The target is RNA 2',3'-cyclic phosphodiesterase from Archaeoglobales.

Target sequence: MRLFVAVDLSENVREEVYRLTRSFTPFNGVKTVEKENLHITLKFLGEVKESKLNKITEKLGEIDFEKFELSFRGIGFFPNISRMRVIWVGVKDDSKINILAEEVEKRLAELKFKRENRFKAHATIARIKRLNPSDKTRILNLLEGYEDREFGDMVVEKFVLKKSTLTPKGPIYEDVEVFELK

Starting nanobody, numbered sequentially along the chain: QVQLQESGGGLVQAGGSLRLSCAASERTSGISAMGWFRQGPGKEREFAAAIYQYSRKTYYADSVKGRFTISRDNDKNTVYLQMNSLKPDDTAVYYCAARLFGSLGPVSSEDVYNYWGQGTQVTVSS

All structures and effects on binding described here are computed, not measured.

The first variant carries p.Phe101Leu in the binder's CDR3, where Phe101 rests against target Phe77, Ile81, Leu140, Leu143 and Glu144. It is predicted to bind far worse than the starting design, which remains the parent. No reliable pose emerges. Leucine is still hydrophobic, so this largely nonpolar patch probably needs the size or flat shape of the ring.

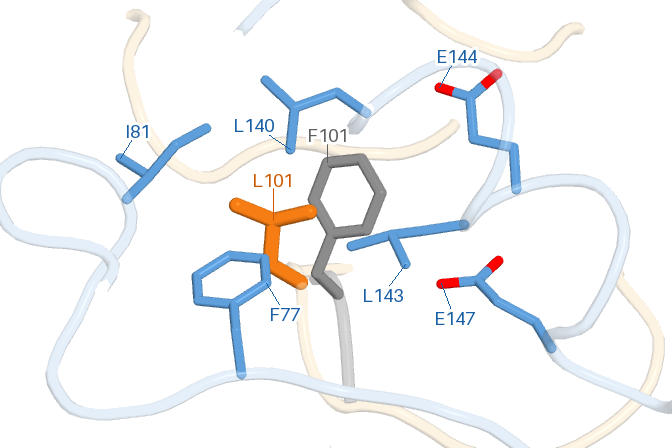
The p.Phe101Leu variant is laid onto the parent's pose near target Phe77, Ile81, Leu140 and Leu143, with the old side chain gray, the new one orange and target residues blue. Dashes in these pictures mark polar contacts in a single prediction; the description keeps to bonds found in a majority of the models.

In CDR2, p.Tyr52Arg comes with p.Tyr54Phe. Both tyrosines touch target Glu144, and Tyr54 also meets target Leu140 and Asn141. The result is a large predicted loss. Arg52 forms salt bridges with target Glu147 and Asp148, and Phe54 keeps the tyrosine's contacts, but binder Pro106 leaves target Asp148. The contacts do not readily explain so large a loss, and added charge pairs evidently guarantee nothing.

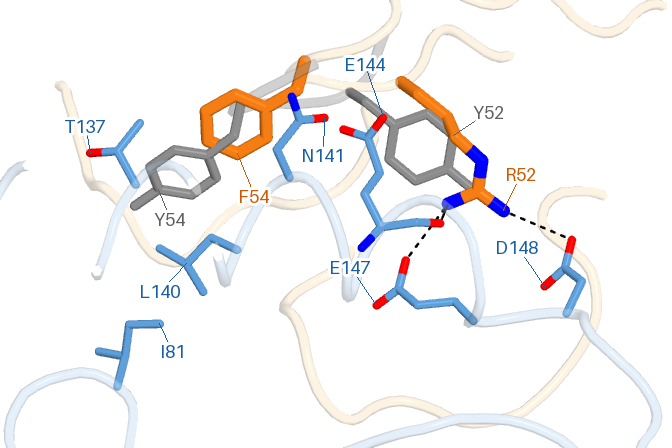
Substitutions p.Tyr52Arg and p.Tyr54Phe appear with target Leu140, Asn141, Glu144, Glu147 and Asp148.

The substitution p.Thr28Asp alters a CDR1 residue with no consistent target contact. This variant is superior by the score and becomes the parent. Asp28 only grazes target Ile81, which leaves the gain unexplained.

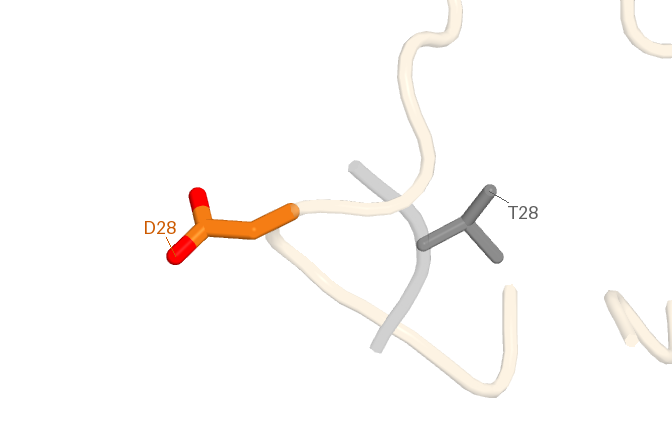
For p.Thr28Asp, the old binder is laid onto the new pose, with no target residue near enough to draw.

Next, p.Ser32Lys is paired with p.Gln53Asn. Ser32 in CDR1 hydrogen-bonds to target Glu147, and the backbone of Gln53 in CDR2 to target Glu144. The pair is expected to hurt greatly. Lys32 makes a salt bridge with target Glu147, but Asn53 loses the backbone bond and binder Arg99 no longer lies snugly against Glu147. The long lysine may crowd this region, though either substitution could be responsible.

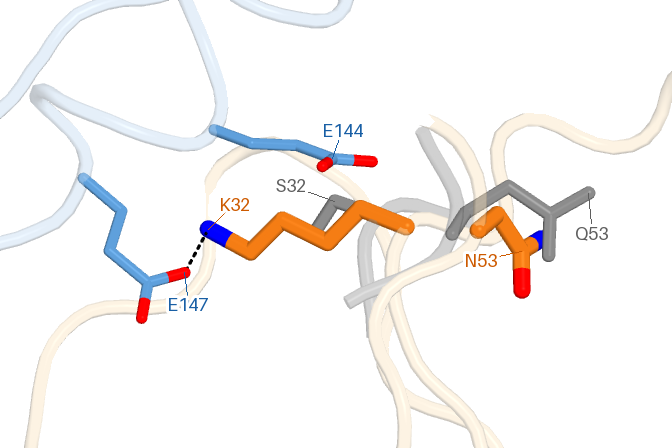
Substitutions p.Ser32Lys and p.Gln53Asn are shown beside target Glu144 and Glu147.

In CDR3, p.Arg99His replaces an arginine that lies against target Glu147 and forms a salt bridge with it. The variant is inferior by the score. His99 keeps the contact without the bridge, and binder Tyr52 takes over from Ser32 in hydrogen-bonding to that glutamate. Histidine, shorter and mostly neutral, is probably a poorer partner for the carboxylate.

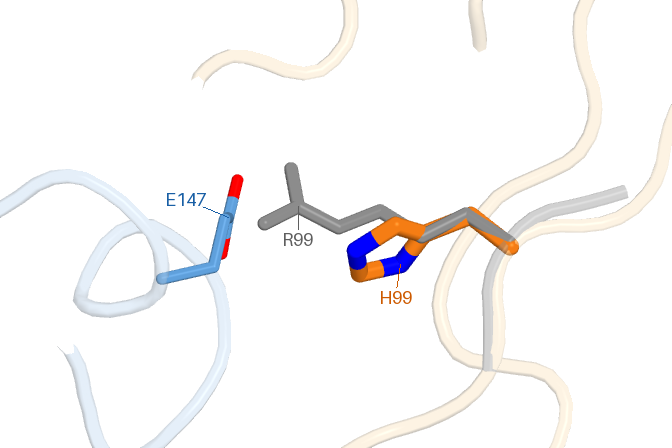
The substitution p.Arg99His is shown with target Glu147.

Another variant combines p.Asp28Gln and p.Tyr52Val. Asp28 brushes target Ile81, while Tyr52 leans on target Glu144. Together they are predicted to destabilize the complex severely. The binder cannot be placed with confidence. A short, branched valine may fail to cover the surface the ring did, but its effect is not isolated.

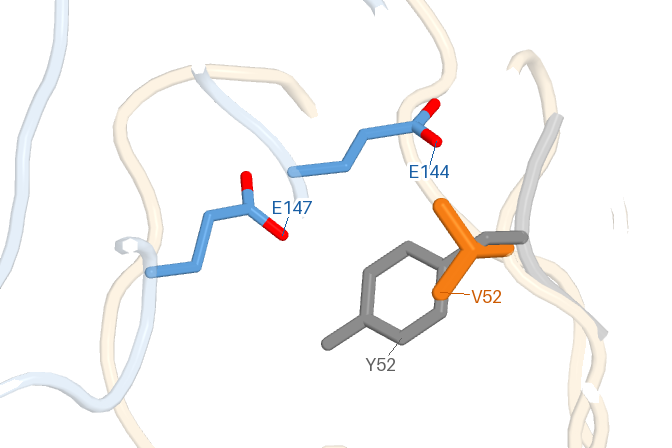
The p.Tyr52Val site is shown near target Glu144 and Glu147, with the variant laid onto the parent's pose.

With p.Ser32Tyr and p.Phe101Ile, the changes fall on the serine bonded to target Glu147 and the ring contacting target Phe77, Leu140, Leu143 and Glu144. Predicted binding is far worse, and the pose is uncertain. As with leucine, an aliphatic side chain may fit position 101 poorly, although the added bulk at 32 could also matter.

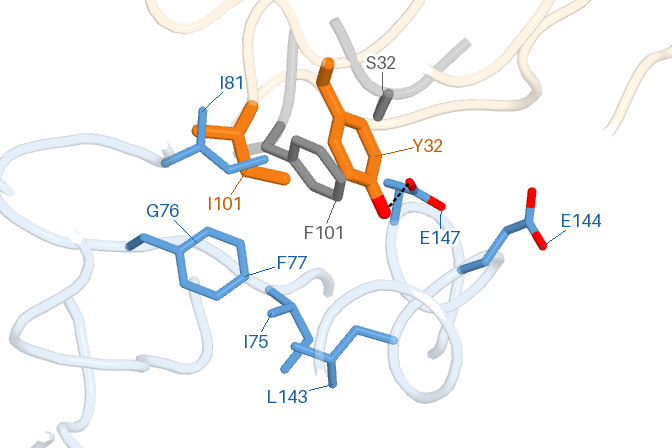
Substitutions p.Ser32Tyr and p.Phe101Ile appear with target Phe77, Leu143, Glu144 and Glu147.

The substitutions p.Tyr54Arg and p.Arg99Gln come together. Tyr54 lies along target Leu140, Asn141 and Glu144, with backbone hydrogen bonds to Asn141 and Glu144, while Arg99 pairs with target Glu147. The variant is far inferior by the score. There is no dependable pose to inspect, but giving up both an aromatic surface and a salt bridge is a plausible cause.

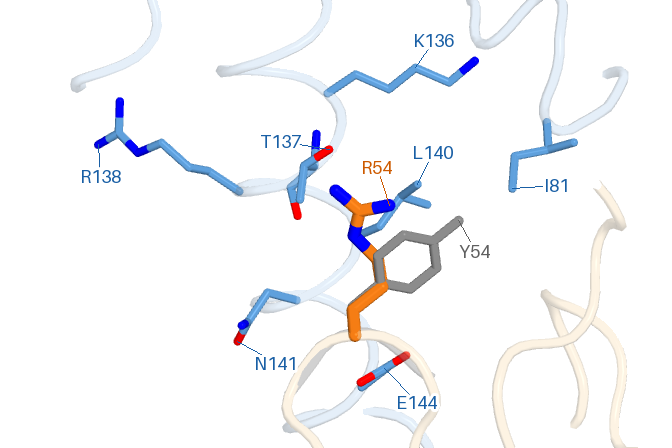
The p.Tyr54Arg site is shown near target Leu140, Asn141 and Glu144, with the variant laid onto the parent's pose.

The pair p.Asp28Asn and p.Asp111Ser removes negative charge from the binder. Asp28 skims target Ile81, and Asp111 in CDR3 has no lasting contact. Predicted binding is essentially unchanged, so the parent stays. Asn28 lightly touches target Ile81 and Ser82, and Ser111 remains uninvolved, suggesting that neither charge is essential.

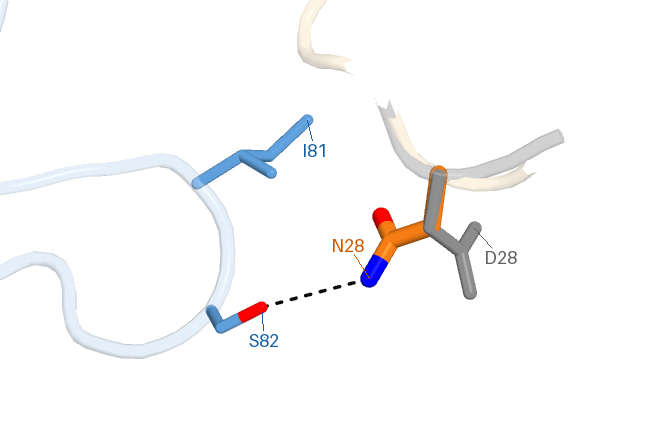
The substitution p.Asp28Asn is shown beside target Ile81 and Ser82.

In CDR2, p.Tyr52Phe and p.Tyr54Lys change the tyrosines that together cover target Leu140, Asn141 and Glu144. A large predicted loss follows, with no trustworthy pose. Flexible lysine may be a poor replacement for a ring lying on this helix, though the missing hydroxyl at 52 cannot be ruled out.

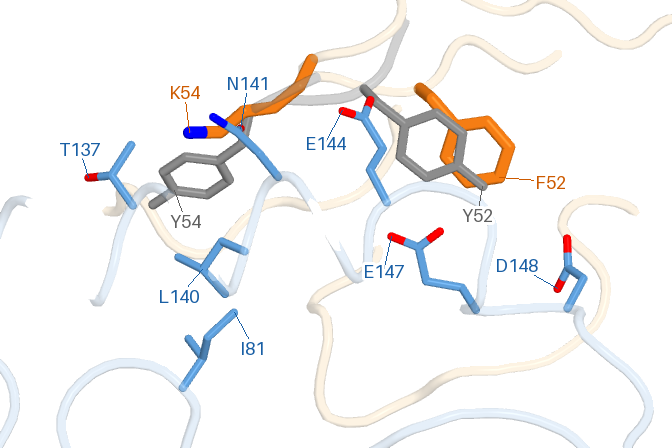
Substitutions p.Tyr52Phe and p.Tyr54Lys appear with target Leu140, Asn141, Glu144 and Glu147.

In CDR3, p.Leu104Phe accompanies p.Ser108Gly. Leu104 sits against target Gly74, Trp88 and Gly90, while Ser108 makes no regular contact. The variant is predicted to bind better, and both substitutions are carried forward. Phe104 keeps target Gly74 but trades the other contacts for target Arg73, Asp148 and Glu150. Binder Arg99 also gains a hydrogen bond to the backbone of target Glu147. The broad ring probably suits this strand and loop surface, although Gly108, still without a contact, could contribute through backbone flexibility.

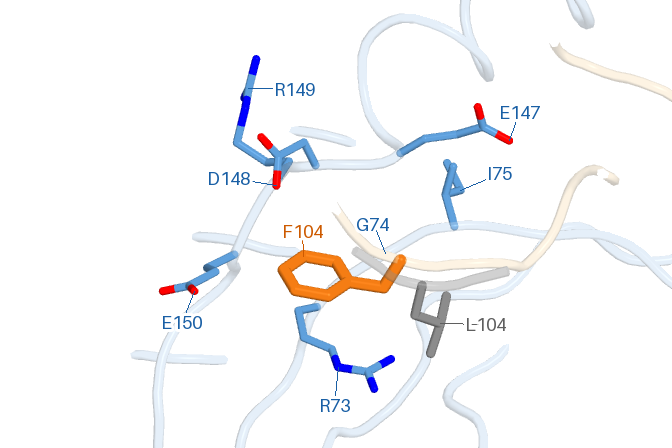
The substitution p.Leu104Phe is shown among target Arg73, Gly74, Asp148 and Glu150.

The adjacent substitutions p.Ser103Thr and p.Phe104Tyr follow. Ser103 just reaches target Glu147, and Phe104 contacts target Arg73, Gly74, Asp148 and Glu150. They are predicted to stabilize the complex, and this variant becomes the parent. Tyr104 retains the ring's contacts and adds a hydrogen bond to target Glu150, while Thr103 stays marginal. A hydroxyl suited to these polar surroundings is the likely reason, though threonine's share is unknown.

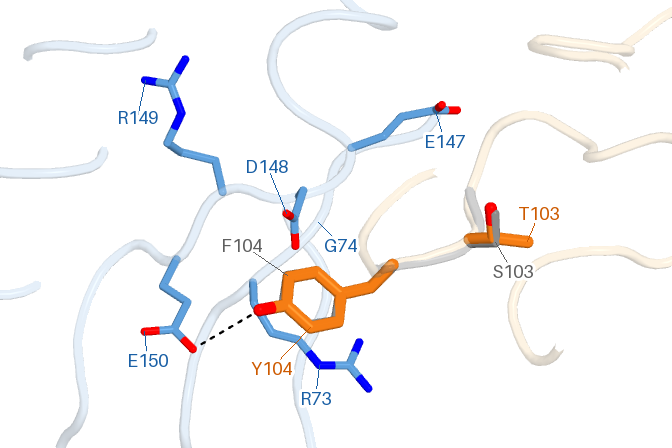
Substitutions p.Ser103Thr and p.Phe104Tyr appear with target Arg73, Gly74, Glu147, Asp148 and Glu150.

On its own, p.Phe101Asn replaces the ring seated against target Phe77, Leu140, Leu143 and Glu144. It is expected to hurt badly, and no convincing pose is found. A small polar amide presumably leaves the hydrophobic patch unfilled, in keeping with the other replacements at this position.

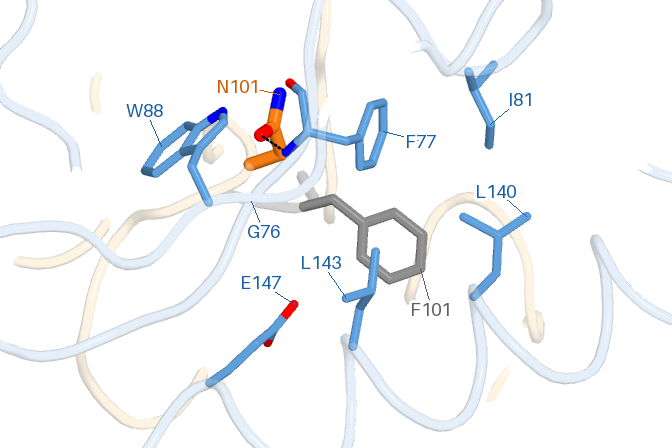
The substitution p.Phe101Asn is shown with target Phe77, Ile81, Leu140 and Leu143.

The combination of p.Ser32Lys and p.Arg99Tyr alters residues that hold target Glu147, the serine by a hydrogen bond and the arginine through both the glutamate's charge and its backbone. It is far inferior by the score. The pose is unresolved, but the result suggests that a positive charge at 32 cannot stand in for Arg99.

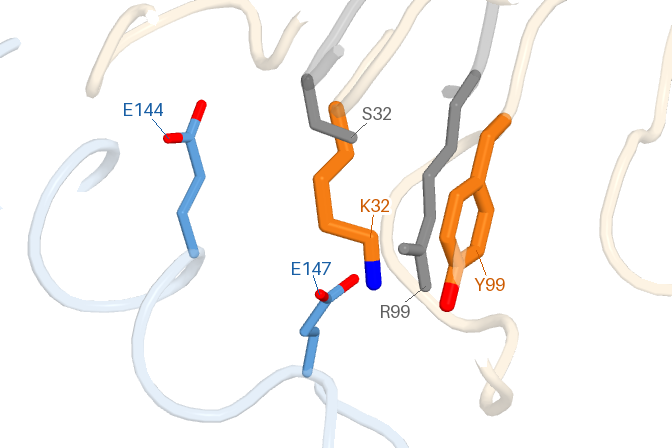
Substitutions p.Ser32Lys and p.Arg99Tyr appear beside target Glu144 and Glu147.

In CDR1, p.Ser29Arg changes a residue in glancing contact with target Ile81. The variant is about level by the score and is not kept. Arg29 makes the same faint contact, so its extra length probably extends into solvent.

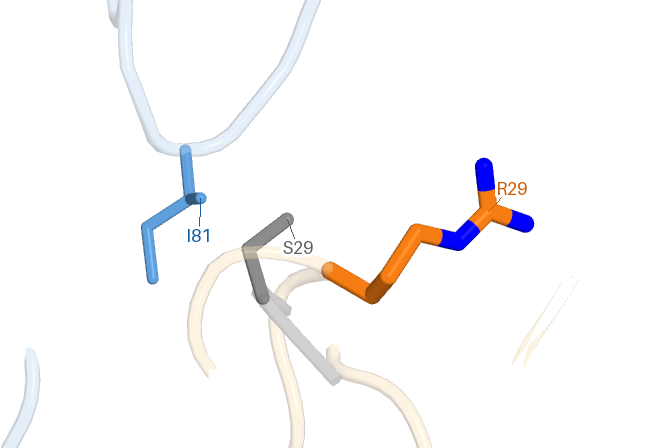
The substitution p.Ser29Arg is shown near target Ile81.

Another variant joins p.Ser32Asn with p.Tyr54Phe. Ser32 hydrogen-bonds to target Glu147, and Tyr54 rests on target Leu140, Asn141 and Glu144. The outcome is a large predicted loss. Asn32 keeps the hydrogen bond, and Phe54 exchanges target Asn141 for Ile81. In the binder's CDR3, Arg99 and Gly105 lose their bonds to the backbone of target Glu147, and Pro106 parts from target Asp148. These modest substitutions may therefore displace a neighboring loop. Both variants containing Phe54 fare poorly, but neither tests it alone.

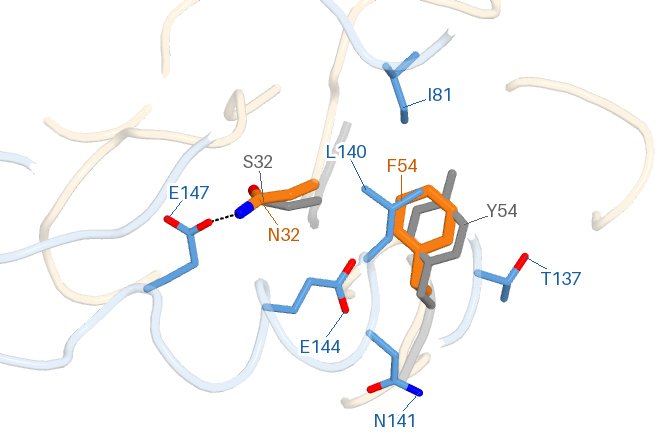
Substitutions p.Ser32Asn and p.Tyr54Phe appear with target Ile81, Leu140, Asn141, Glu144 and Glu147.

The best design carries p.Thr28Asp, p.Ser103Thr, p.Leu104Tyr and p.Ser108Gly. It is predicted to bind far better than the starting nanobody, and its interface is modelled with confidence.

Final sequence: QVQLQESGGGLVQAGGSLRLSCAASERDSGISAMGWFRQGPGKEREFAAAIYQYSRKTYYADSVKGRFTISRDNDKNTVYLQMNSLKPDDTAVYYCAARLFGTYGPVGSEDVYNYWGQGTQVTVSS

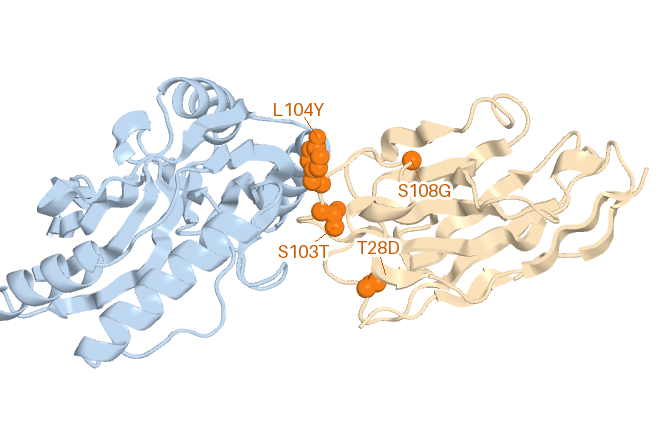
The whole final complex is shown with the target pale blue, the binder pale orange and the side chains that differ from the start as orange spheres.

Against this target, the predictions favor a binder that keeps Phe101 on the hydrophobic patch of target Phe77, Leu140 and Leu143. Around target Glu147, they favor a small Ser32, a long, positively charged Arg99 and a backbone hydrogen bond from Gly105. Target Glu144 is best served by binder Tyr52 and Tyr54, together with hydrogen bonds from binder residues 53 to 55. The evidence for binder positions 32, 52, 53 and 54 comes only from paired substitutions.

The predicted gains lie around this core. They favor an aromatic residue at binder position 104, preferably a tyrosine reaching target Glu150, in the company of Thr103 and Gly108. Binder Asp28 is also favored over threonine, though its charge seems dispensable. The changes to avoid are smaller or polar side chains at 101, removal of Arg99, larger residues at 32, and replacement of the CDR2 tyrosines, even when a new positive charge offers a salt bridge to this acidic surface.